Client: The target is a Bacillales ribosomal protein S18 acetylase RimI-like enzyme: MEEVRIVNDLTDVDWEELQSLFHAVGWDRPSAEKLKIAFTSSYLVSLAYLDGKLIGCGRVISDGQFYGSIYDVIVHPLYQGNKIGKKVMDNILHKMSDIPFIHLTATHGKEGFYNKLGLRKHKTAMARYLDANKEKEYLE

The starting nanobody, numbered sequentially along its chain, is: QVQLVESGGGLVQPGGRLRLSCAASGFIESIDNMQWYRQSPGTERELVAAIALSTDYTDYGDSVKGRFTISRDNAKTTVYLEMNSLKPEDTATYYCSAADIDDRYWGRGTQVTVSS

Consultant: All structures and binding changes here are computed predictions, not measurements.

Client: Is binding gained or reduced with the nanobody mutations I101W/D102M?

Consultant: Reduced, in the prediction. In CDR3, I101 rests against target V75, G85 and F113, and D102 against target K83 and F113. The variant has no reliable pose, so contacts cannot explain the loss. The starting design stays.

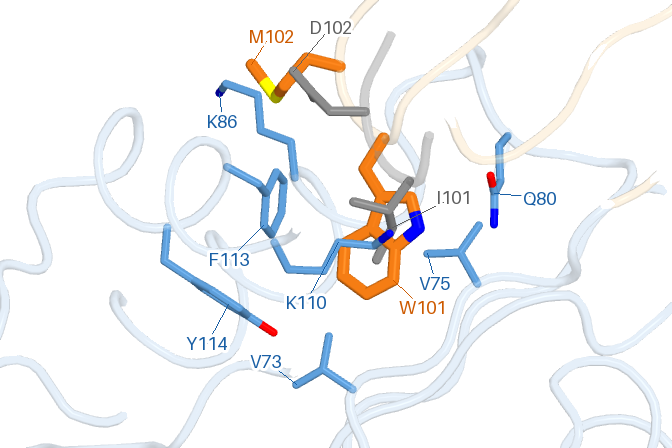
I101W/D102M near target V75, K110 and F113, with old side chains gray, new ones orange and target residues blue. Only one of the repeated predictions is pictured each time, with dashes for its possible hydrogen bonds; the description keeps to bonds found in a majority of the models.

Client: Where does N33A/A52V/R104L land relative to the running best?

Consultant: Above it in predicted binding, so it carries forward. A33 trades hydrogen bonds to target P77 and Q80 for packing against P77, which position 52 still touches. L104 loses a hydrogen bond to target Q80 but stays against G81. Nonpolar groups plausibly suit the proline ring, though no mutation is isolated.

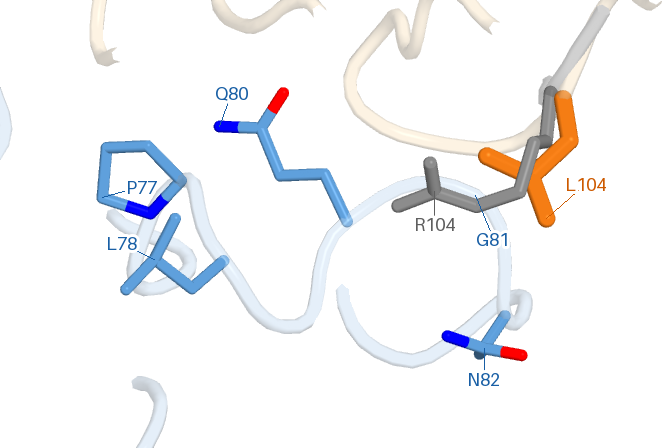
R104L beside target Q80, G81 and N82.

Client: How does A99N/D100T/I101W look for binding?

Consultant: Very promising: modelled binding improves greatly, making this the running best. Where alanine met only target Q80, N99 also touches P77 and L78 and hydrogen-bonds to the L78 and Q80 backbone. T100 keeps the backbone bond to target G81. W101 retains isoleucine's contacts and extends to target V73, I74 and K110, probably filling that largely hydrophobic patch better. I101W also appeared in the first step, so context matters.

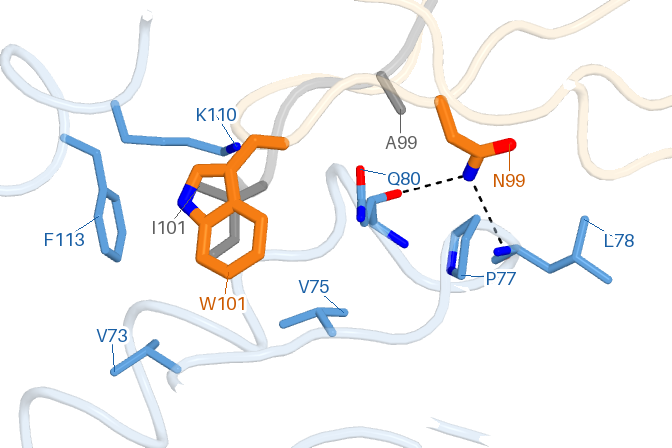
I101W and A99N among target V73, V75, L78, Q80 and F113.

Client: Does S54N/Y57S/N99Q reduce the binder's hold?

Consultant: Yes, the predicted hold falls sharply. Q99 bonds to the target backbone at Y79 instead of L78 and Q80, and leaves P77 and L78, suggesting the longer amide fits poorly. N54 gains a hydrogen bond to target V25, while S57 loses a marginal touch on L78.

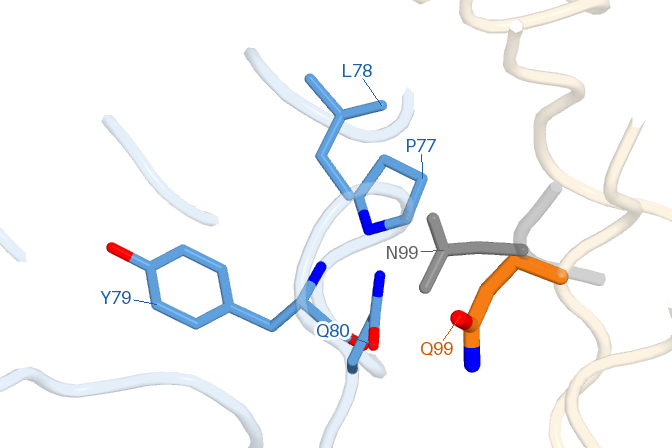
N99Q beside target P77, L78, Y79 and Q80.

Client: Is V52F/L104F worth pursuing?

Consultant: No, it is predicted to bind far worse. V52 sits against target P77 and L78, and L104 against target G81. Aromatic rings may be too bulky there, but no dependable pose confirms that.

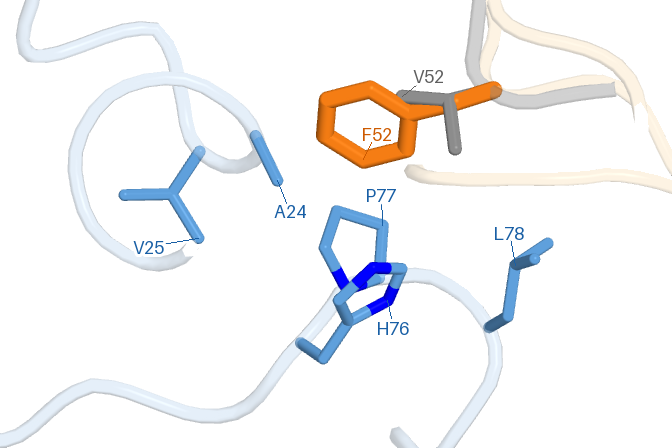
V52F laid onto the earlier design's pose, near target H76, P77 and L78.

Client: After V52G/N99A/L104R, does the nanobody bind more or less avidly?

Consultant: Less avidly, the prediction suggests, and the pose shifts. G52 loses target P77 and L78, and A99 keeps only its packing against target Q80. R104 regains a hydrogen bond to that residue's backbone, apparently too little to offset uncovering the loop.

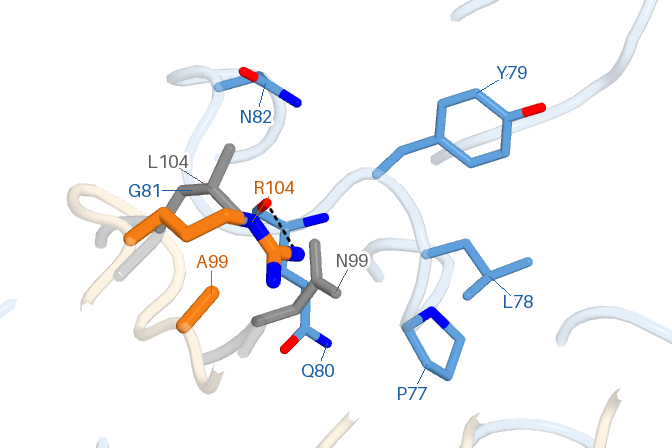
N99A and L104R along target P77 through N82.

Client: Is binding gained or reduced with N99D/D102Y?

Consultant: Greatly reduced, as modelled, with no trustworthy pose to explain it. Aspartate lacks the amide donor N99 can offer the target backbone, which may matter. However, D102, which only grazes target G81 and F113, also becomes much bulkier.

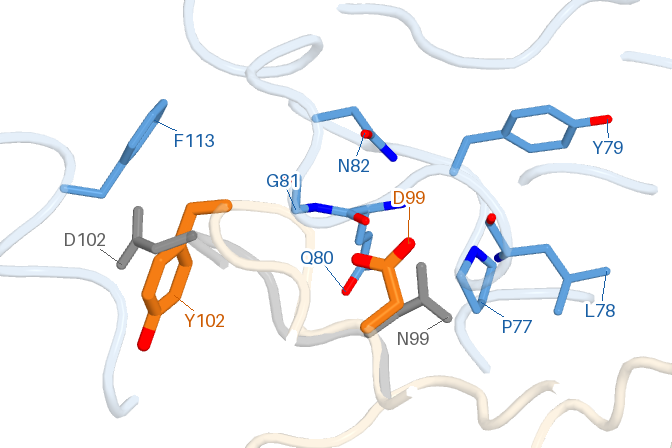
N99D/D102Y laid onto the earlier design's pose, near target L78, Q80 and F113.

Client: Where does D32H/T100L land against the running best?

Consultant: Below it, by prediction. H32 still hydrogen-bonds to target Q80, and L100 keeps the backbone bond to target G81. Binder positions 32 and 99 both lose contact with target P77, a possible cause.

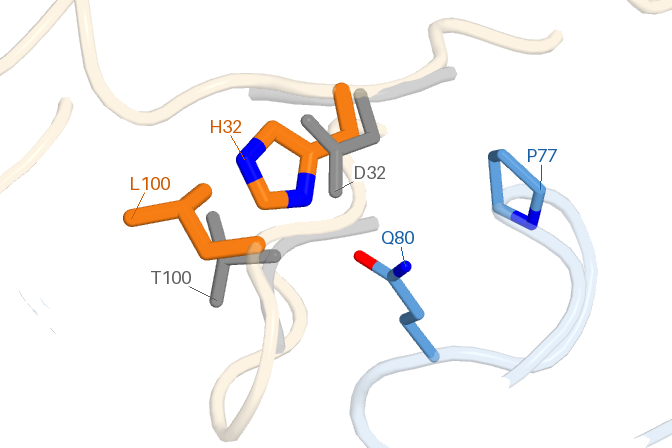
D32H/T100L with target P77 and Q80.

Client: How does M34V/W101I/L104R look?

Consultant: Poor; computed binding deteriorates. I101 keeps target V75, K110 and F113 but loses V73, I74, G85 and the G81 backbone bond, which is the likeliest cost. R104 swaps packing against target G81 for a hydrogen bond to Q80. Binder position 34 makes no lasting contact either way.

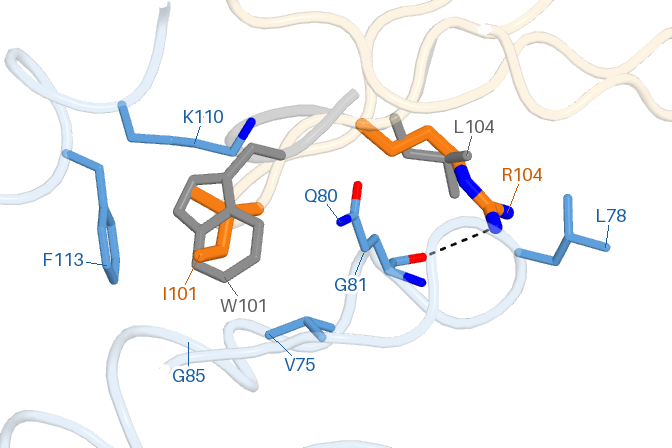
W101I and L104R with target V75, Q80, G81 and F113.

Client: Does Q35N/T100V/D102S loosen the hold?

Consultant: Yes, the expected hold is much weaker. Q35 touches target L78 and hydrogen-bonds to its backbone, which a shorter asparagine might not reach. T100 binds through its backbone and D102 hardly engages. Without a credible pose, the cause stays open.

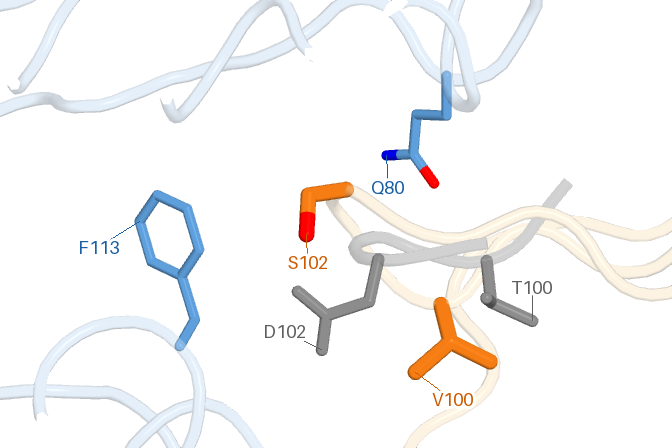
D102S and T100V near target Q80 and F113.

Client: Is S54I/W101F worth pursuing for binding?

Consultant: No, modelled binding is far worse. I54 gains packing against target V25, but F101 loses packing against target I74 and Q80, plus the G81 backbone bond. Binder A33, Q35 and A50 also leave target L78. The smaller ring may seat the whole interface differently.

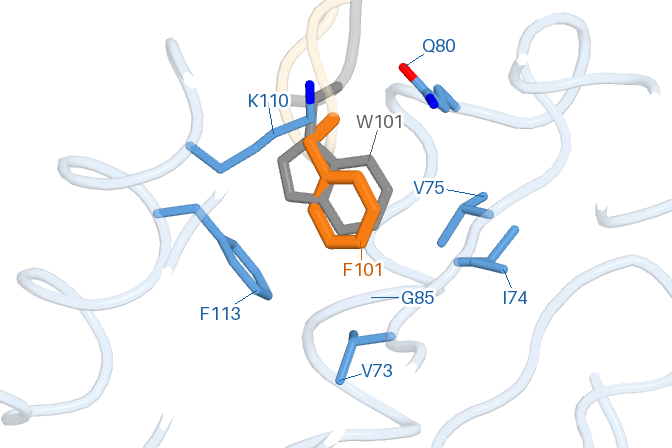
W101F among target V73, I74, V75 and F113.

Client: After A33L/Q35N/L104Y, is binding more or less avid?

Consultant: Much less avid, by prediction. A33 lies against target P77 and L78, where leucine may crowd. The mutations also shorten Q35 at target L78 and enlarge L104 at target G81. No reliable pose separates these effects.

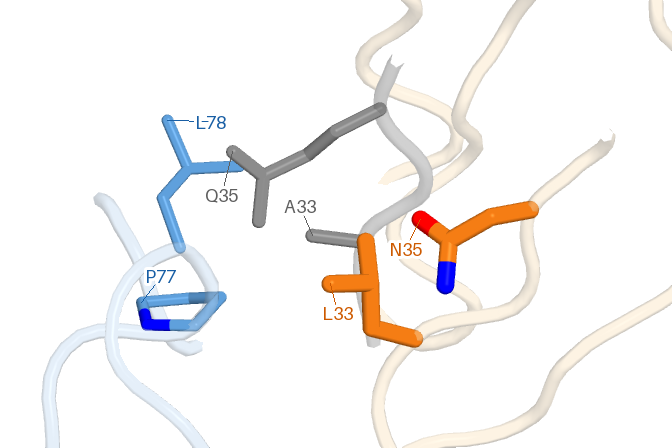
A33L and Q35N beside target P77 and L78.

Client: Is binding gained or reduced with I51H/T100N/D102G?

Consultant: Predicted binding is heavily reduced, with no convincing pose. I51 only brushes target L78, D102 is similarly peripheral, and T100 meets target G81 through its backbone, so the old contacts don't explain this.

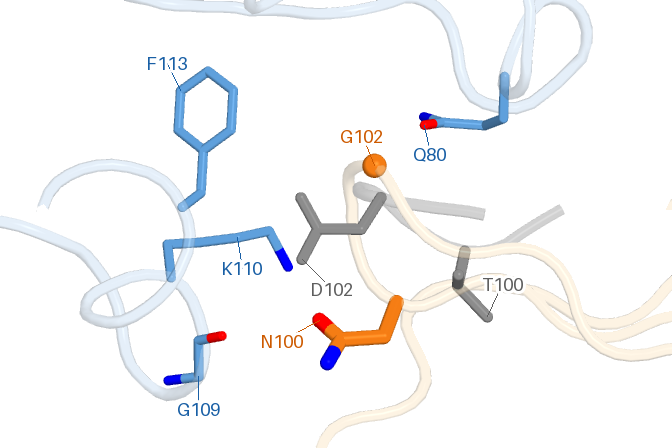
D102G and T100N near target Q80, K110 and F113.

Client: Where does D32N/S54V land relative to the running best?

Consultant: Above it in the prediction, so both mutations are kept. N32 drops the charge and the contact with target P77 but preserves the Q80 hydrogen bond. V54 skims target A24 and G26, as serine did, and now V25. These small changes don't clearly explain the gain.

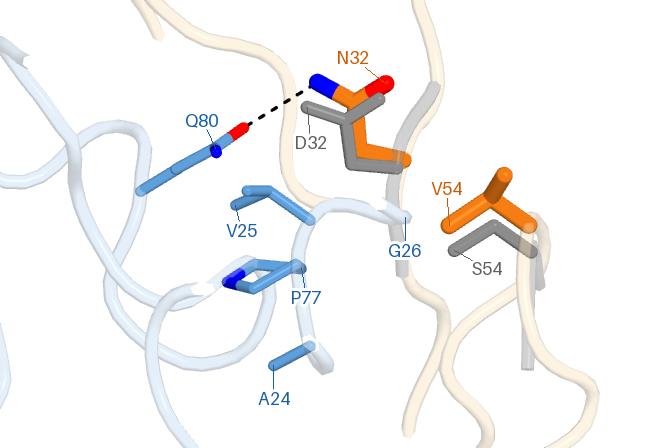
D32N/S54V with target A24, V25, G26 and Q80.

Client: How does N32T/I51L/T55V look for binding?

Consultant: Unremarkable, with computed binding about unchanged, so the running best stays. T32 keeps the hydrogen bond to target Q80 and adds P77, and L51 still only grazes target L78. V55 turns a light touch on target A24 into packing, without evident benefit.

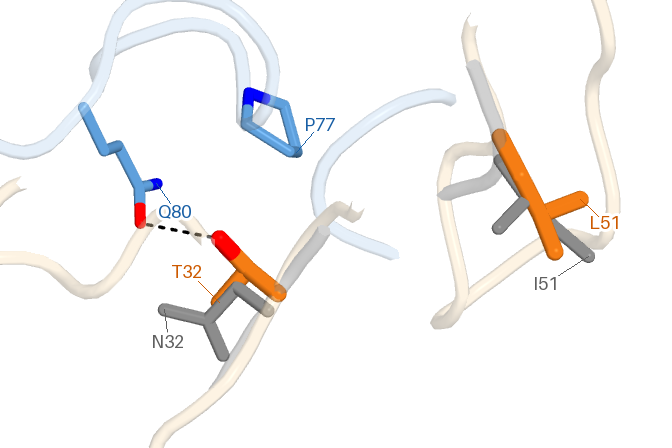
N32T and I51L near target P77 and Q80.

Client: Which design is best overall?

Consultant: The one carrying D32N/N33A/A52V/S54V/A99N/D100T/I101W/R104L, predicted to bind far better than the start: QVQLVESGGGLVQPGGRLRLSCAASGFIESINAMQWYRQSPGTERELVAAIVLVTDYTDYGDSVKGRFTISRDNAKTTVYLEMNSLKPEDTATYYCSANTWDDLYWGRGTQVTVSS

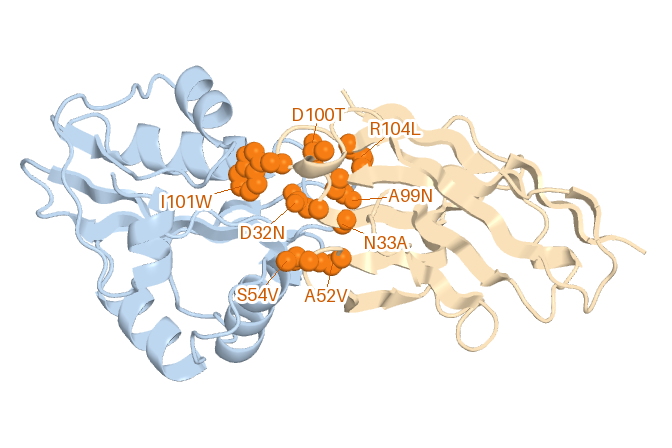
The final complex, with target pale blue, binder pale orange and side chains that differ from the start as orange spheres.

Client: What does this target want from a binder?

Consultant: The predictions favor close coverage of its P77 to G81 loop and the neighboring hydrophobic patch, though grouped mutations make each preference an inference. In CDR3, they favor tryptophan at 101 to span target V73, I74, V75 and F113, asparagine at 99 to hydrogen-bond to the loop backbone, and threonine at 100, whose backbone pairs with target G81. Small nonpolar A33, A50 and V52, together with Q35, cover target P77 and L78, while a neutral polar residue at 32, asparagine or threonine, meets target Q80.

They disfavor variants that shrink binder position 101 or 35, replace N99, add bulk at 33, or put glycine or phenylalanine at 52. Restoring the salt bridge from binder D32 to target K110 is no remedy, since it returns in several variants with weaker predicted binding.